# Minibinder variants against HisH

The target was the imidazole glycerol phosphate synthase subunit HisH from Bacilli.

Target sequence: MIVIIDYDTGNTKSISKALDFIGLQNKISSDATEISQADGVILPGVGAYPEAMKELTRRGLNKTLKEIAAGGKPILGVCLGMQLLLESSNEHSFTNGLGLIPGHVEKLPEDPEFAVPHMGWNQLQIKRATPLTKQLDGEYVYYVHSYYANCPEEYIIATSGYSIEVPGMINKGNIYGAQFHPEKSGQIGLEILKGFKEVTYSCKSSQQ

Starting minibinder, 69 residues: MTKKERIYNNAAKTLEGDPKAFEQAKKDGFSPEQVKKMQKYAAENFDEGFDKILDIIFDYLESLPDDDN

The two are predicted to dock like this:
């Protein structure tokens, strides 16, 4: 069973419906025991980074997420949820994140040719093959964000061009992030969620 | 690809702003009222409108019989 974390700042229903459609058993939960017992976890999020970290911390879910990550449980962060996986953000004010993947969240650069927020459909360039990135090179996904993950190249598995080379997807071990919204990216988004199903239930997860 | 997956794939193109996607949704069995709402939501607000469109798409798909193999 996949648990979608509910901490009052996420678009949980659209993700749950997308998982239902691909036949992936899931539950929306804020309970640390249910999250710890899940086969895999999705961390959603929209809105501001400081408020999201405040809600996770208030519920003790920051500790729960760090524990399940250390235990090798698959985690997928979506949009704001991807950014929360990093060490910090300067959105509105400096905020420490979950620190599961090295890097910092920063505002997209001012550029007269590229409006902030980055809003709309953009093409993926795959940097590293994973179950979530297979057969996605050149495909389009839906972005809506003003901040991006400034992280070491070794953790970047897909990018899109938008003023800079924007990390579209990141990965470290069992931990994945997507800056875009798979649940809003049509069939390509569903293929990414099927890739997370593969990571979660593959016997081959024990081979690295 | 199943019938439901084809209908989803076609209808999800309304999120991309493809005007032909609304005509295809009619052909795939969405009601005129559903299509009119999808058009309205596509014009309102990208992110918020997307969630409303997805609700319509999945509600319609849930109303269909399961695909036979």
């Amino acid at each position: 069973m996949i648990v979608i974390i509910d901490y009052d700042t996420g678009n949980t229903k659209s993700i749950s419906k997308a998982l239902d459609f691909i036949g992936l058993q899931n539950k929306i939960s804020s309970d640390a025991t249910e999250i710890s017992q899940a086969d895999g976890v999705i961390l959603p999020g929209v809105g501001a980074y400081p408020e999201a970290m405040k809600e996770l911390t208030r519920r003790g879910l920051n500790k729960t997420l760090k524990e399940i990550a250390a235990g090798g449980k698959p985690i997928l962060g979506v949009c704001l949820g991807m950014q929360l996986l990093l060490e910090s953000s300067n959105e509105h004010s400096f905020t420490n994140g979950l620190g599961l993947i090295p890097g910092h969240v920063e505002k997209l650069p001012e550029d007269p040719e590229f409006a902030v927020p980055h809003m709309g459909w953009n093409q993926l360039q795959i940097k590293r093959a994973t179950p979530l990135t297979k057969q996605l090179d050149g495909e389009y996904v839906y972005y809506v964000h003003s901040y991006y993950a400034n992280c070491p190249e070794e953790y970047i598995i897909a990018t899109s061009g938008y003023s800079i080379e924007v990390p579209g997807m990141i990965n470290k071990g069992n931990i994945y992030g997507a800056q875009f919204h798979p649940e809003k990216s049509g069939q390509i988004g569903l293929e990414i969620l099927k890739g997370f199903k593969e990571v979660t239930y593959s016997c081959k997860s024990s081979q690295q | 690809m199943t019938k439901k997956e084809r209908i989803y794939n076609n209808a999800a193109k309304t999120l991309e702003g493809d005007p032909k996607a609304f005509e295809q949704a009619k052909k795939d069995g969405f009601s005129p009222e559903q299509v009119k709402k999808m058009q309205k939501y596509a014009a309102e607000n990208f992110d918020e409108g997307f969630d409303k469109i997805l609700d319509i798409i999945f509600d319609y798909l849930e109303s269909l019989p399961d695909d036979d193999n």

All structures and effects on binding described here came from computation, not from experiment.

Candidate 1. F58L was expected to be a weaker binder than its parent, the starting design. Phe58, in the binder's fourth helix, had rested against the target's helical residues Lys17, Ala18 and Phe21. The leucine variant could not be placed reliably, suggesting that a smaller aliphatic group covered this patch less well than the ring.

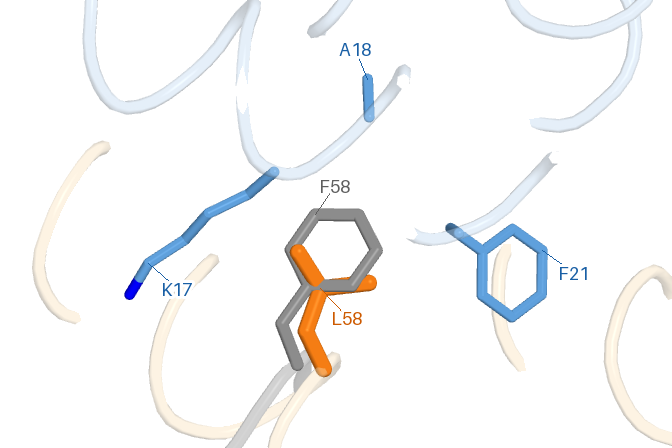
F58L, with the old side chain in gray, the new one in orange, and target residues Lys17, Ala18 and Phe21 in blue. Each close-up shows one of several predicted models, with close polar atoms joined by dashes; the text counts only contacts that most of the models share.

Candidate 2. D47I made little predicted difference, and the parent stayed. Asp47, also in the fourth helix, had formed a salt bridge with target Lys184, whereas isoleucine lay against target Val144. The nonpolar contact may have offset the lost charge pair.

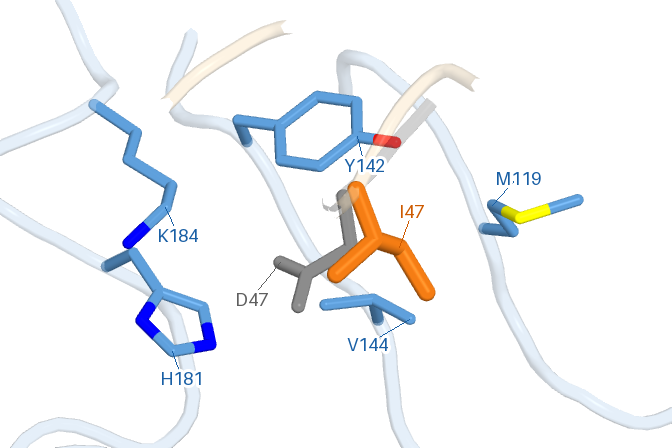
D47I with target Met119, Tyr142, Val144, His181 and Lys184.

Candidate 3. D47T was about as likely to bind as the parent, by the model, and was not kept. Threonine touched target Lys184 without the salt bridge. Elsewhere, binder Lys4 left target Phe21, and binder Glu5 lost its bridge to target Lys194. None of these contacts seemed essential here.

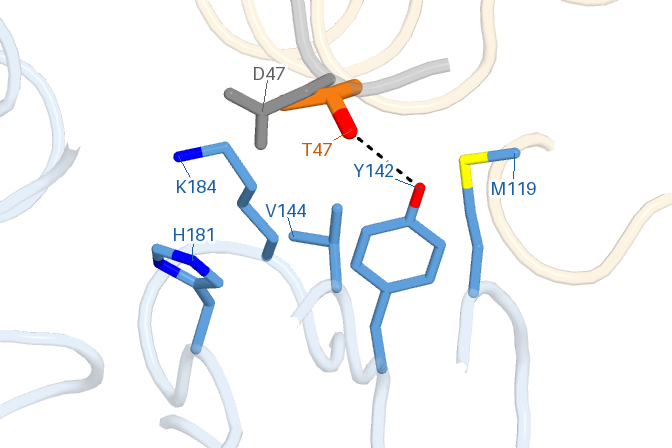
D47T with target Met119, Tyr142, Val144, His181 and Lys184.

Candidate 4. For D51R, the predicted effect was negative. From the fourth helix, Asp51 had hydrogen-bonded to target Asn11 and Ser14 and paired with target Lys184. Arginine left the binding mode uncertain, plausibly because a long, positive side chain suited neither the lysine nor the geometry of those bonds.

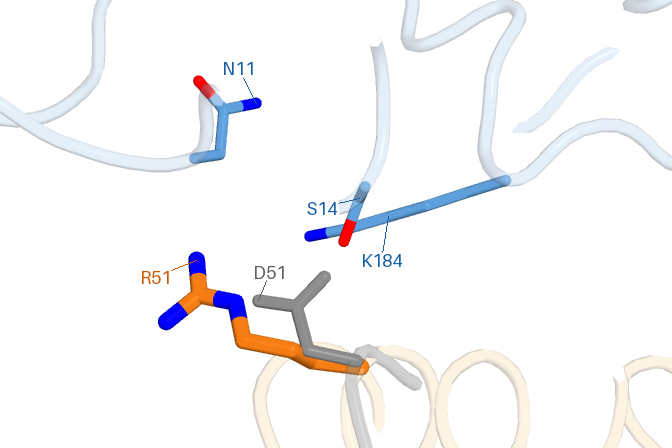
D51R beside target Asn11, Ser14 and Lys184.

Candidate 5. Y8S was expected to hurt. Tyr8, in the binder's first helix, had covered target Phe21, Gly186 and Leu190. No dependable complex emerged with serine, which was probably too small and polar to span that largely nonpolar surface.

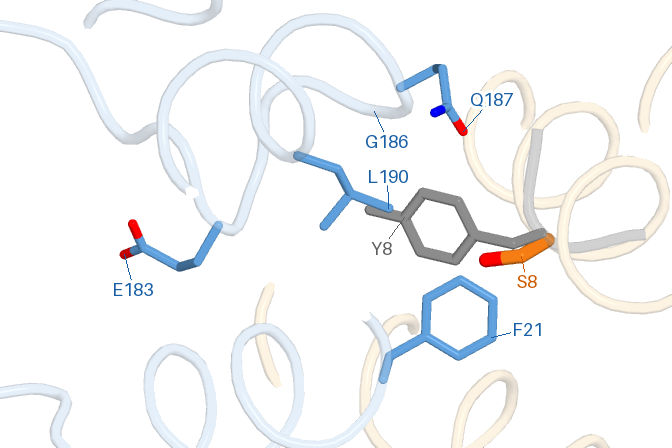
Y8S laid onto the parent's pose, with target Phe21, Glu183, Gly186, Gln187 and Leu190.

Candidate 6. K4G had a roughly neutral predicted effect and was not carried forward. Lys4, early in the first helix, had leaned on target Phe21, which glycine only grazed. The lysine's contact apparently contributed little.

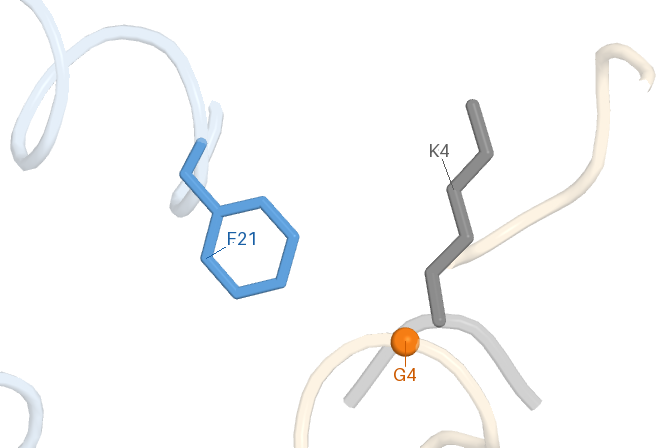
K4G next to target Phe21.

Candidate 7. K4L was less likely to bind, by the model. Leucine might have replaced lysine against target Phe21, but the variant had no trustworthy placement. Since glycine had been tolerated, loss of the lysine contact did not explain this result.

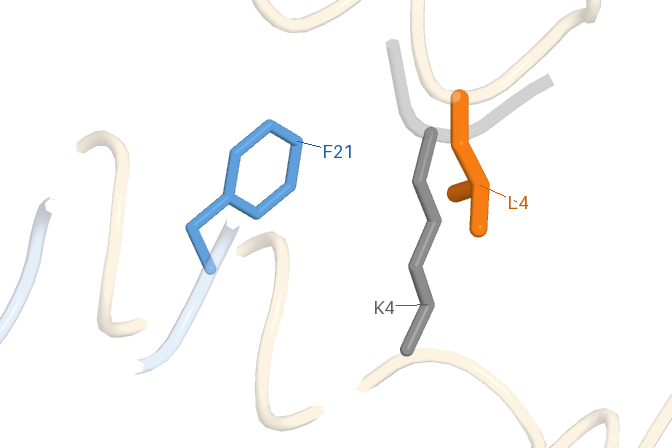
K4L laid onto the parent's pose, next to target Phe21.

Candidate 8. With F58H, a weaker binder was expected. Histidine kept a ring where phenylalanine had met target Lys17, Ala18 and Phe21, yet the complex became uncertain. Taken with F58L, this suggested that the patch called for both size and hydrophobicity.

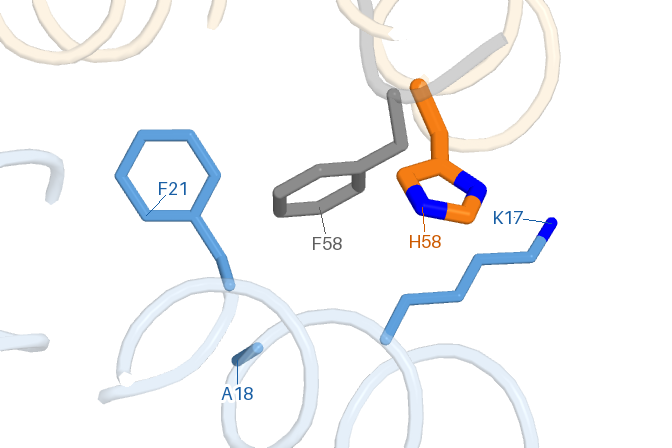
F58H facing target Lys17, Ala18 and Phe21.

Candidate 9. F50L was expected to help, and this candidate became the parent. Leucine, in the fourth helix, sat against target Tyr142 and Lys184 as phenylalanine had. Binder Leu15 gained packing against target Trp121, while binder Glu5 lost its bridge to target Lys194. The smaller side chain may have let its neighbours settle closer to the tryptophan.

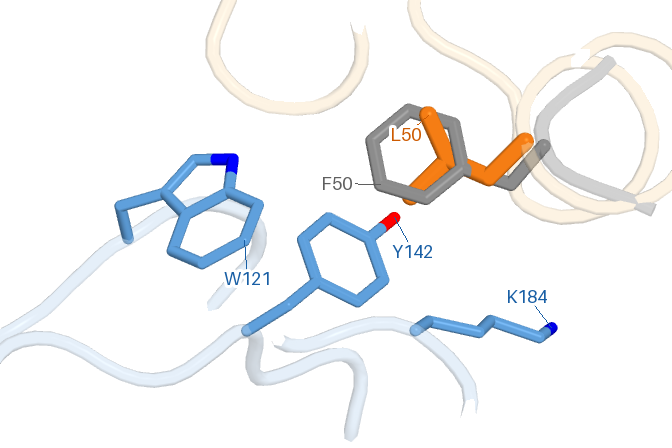
F50L among target Trp121, Tyr142 and Lys184.

Candidate 10. D47I, now on the parent carrying Leu50, had a strongly negative predicted effect. In this parent, Asp47 both touched target Val144 and bridged to target Lys184; with isoleucine, the binder could not be positioned reliably. The same edit had been neutral earlier, so its cost appeared to depend on nearby binder position 50, though the contacts did not show why.

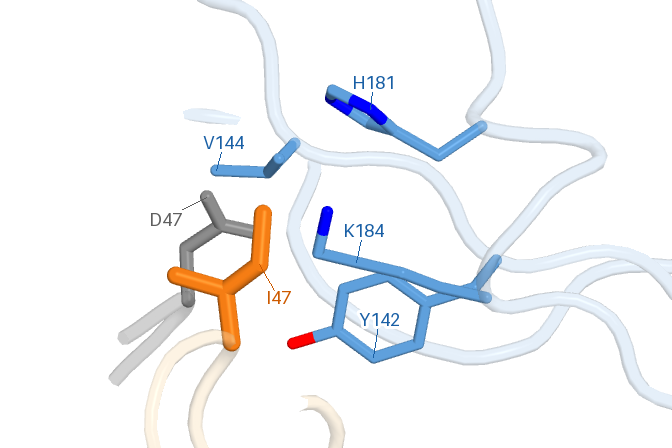
D47I with target Tyr142, Val144, His181 and Lys184.

Candidate 11. E16D was expected to be a stronger binder and was carried forward with F50L. Glu16, in the loop after the first helix, had lain against target Trp121, while the shorter aspartate only brushed it and target Tyr142. Binder Met1 and Glu5 gained contact with target Gln187, and Glu5 regained its bridge to target Lys194. Binder Leu15 lost its backbone hydrogen bond and packing with Trp121, and binder Asp47 lost its bridge to target Lys184. The benefit may have come from this wider shift, as no single contact accounted for it.

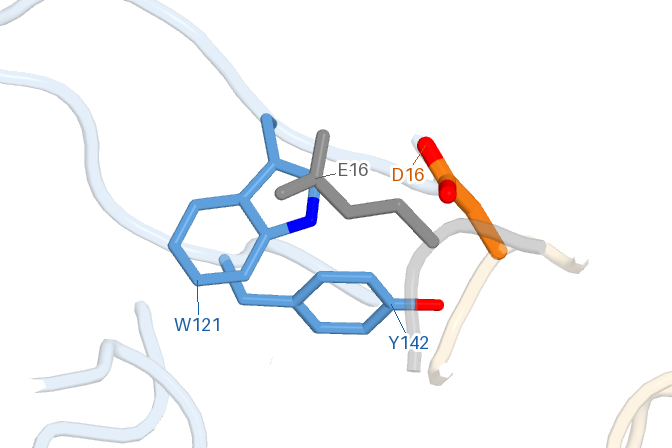
E16D with target Trp121 and Tyr142, the old binder laid onto the new pose.

Candidate 12. F58D made binding far less likely, by the model. It removed the ring that had covered target Lys17, Ala18 and Phe21, and no convincing arrangement remained. Any attraction to the lysine was probably outweighed by placing a short, charged group on a nonpolar patch.

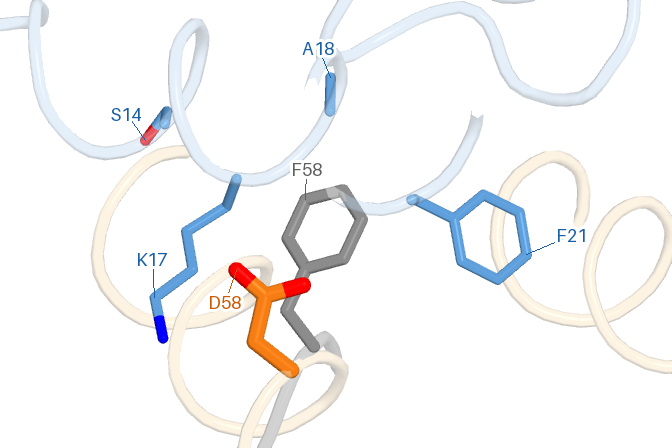
F58D laid onto the parent's pose, with target Ser14, Lys17, Ala18 and Phe21.

Candidate 13. D51S was expected to hurt badly. Although close to the like charge of target Glu183, Asp51 had held a hydrogen bond to target Ser14 and a salt bridge to target Lys184. Serine removed that repulsion but left the complex in doubt. As with D51R, the carboxylate seemed to be what was missed.

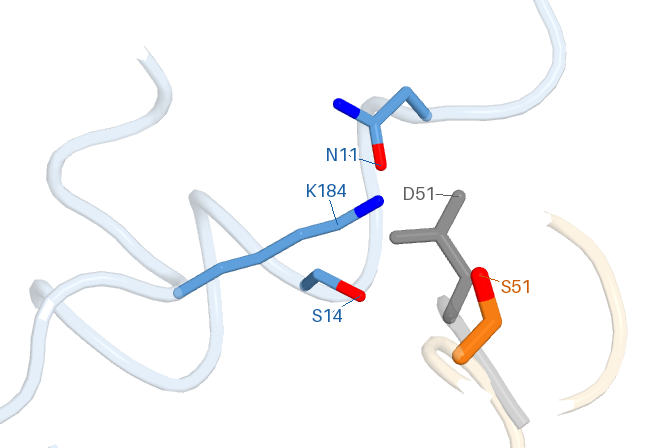
D51S beside target Asn11, Ser14 and Lys184.

Candidate 14. A12L was expected to be a much weaker binder. Ala12, in the first helix, had sat against target Trp121. Leucine gave no reliable fit, perhaps because the space there was too tight for it.

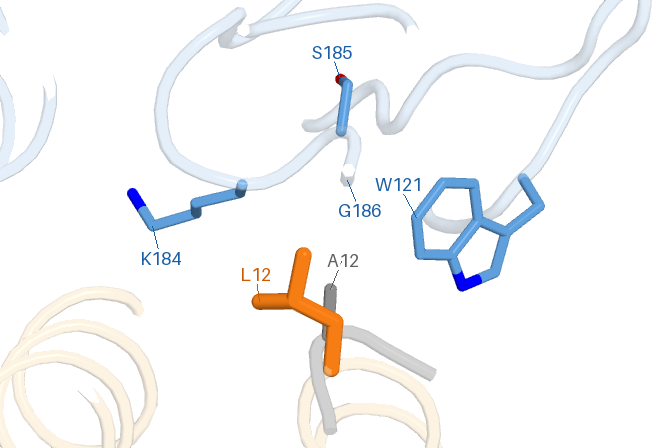
A12L near target Trp121, Lys184, Ser185 and Gly186.

Candidate 15. For A12T, the predicted effect was positive, and the edit joined the parent. Threonine kept alanine's contact with target Trp121 and also reached target Gly186. Its short, branched side chain seemed to fill the available room without crowding it.

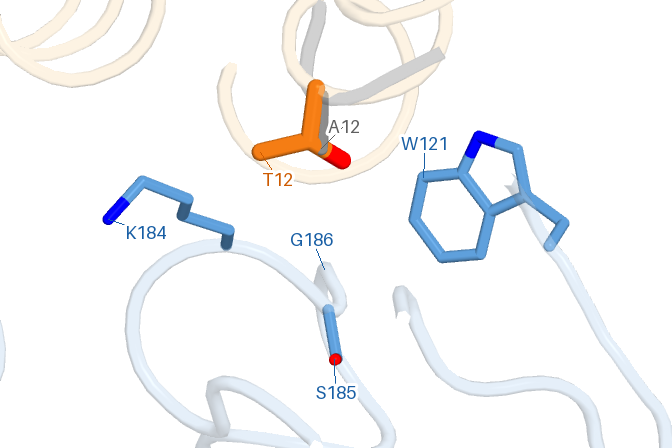
A12T near target Trp121, Lys184, Ser185 and Gly186.

Candidate 16. T12H had a large negative predicted effect. Histidine still touched target Trp121 and Gly186 and added hydrogen bonds to the backbone of target Lys184 and Gly186, while binder Asp16 gained one to Trp121. However, binder Tyr8 and Asn9 lost their hydrogen bonds to the backbone of target Glu183 and Gln187, respectively. Binder Met1 also left Gln187, and binder Glu62 came near the like charge of target Asp20. The bulkier ring may have unseated the first helix, costing more than the new bonds returned.

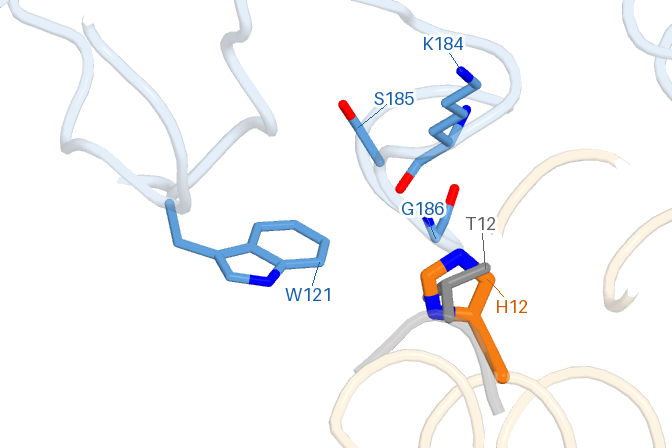
T12H near target Trp121, Lys184, Ser185 and Gly186.

The best design was candidate 15, A12T/E16D/F50L. It was expected to be a far stronger binder than the start, and its interface was predicted with confidence.

Final sequence: MTKKERIYNNATKTLDGDPKAFEQAKKDGFSPEQVKKMQKYAAENFDEGLDKILDIIFDYLESLPDDDN

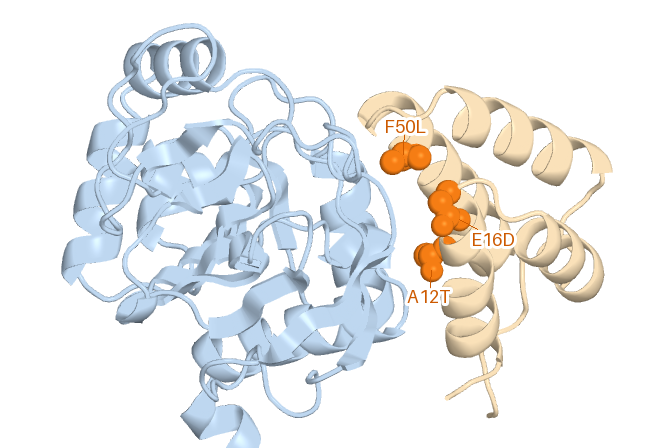
The whole complex, with the target in pale blue, the binder in pale orange and the A12T/E16D/F50L side chains as orange spheres.

Overall, the predictions favored large aromatic side chains at binder positions 8 and 58, both against target Phe21, and aspartate at 51, facing target Ser14 and Lys184. Around target Trp121 and Tyr142 they favored modest size: threonine at binder position 12, aspartate at 16 and leucine at 50. In the best design, binder Leu54 and Leu61 added packing, and binder Asp55 and Asp59 paired with target Lys13 and Lys17, though these positions were never varied.

The predictions disfavored smaller or more polar replacements at binder positions 8 and 58, removing or reversing the charge at 51, bulky side chains at 12 and leucine at 4. They also favored keeping binder Asp47, where isoleucine was tolerated in the starting design but was costly alongside Leu50.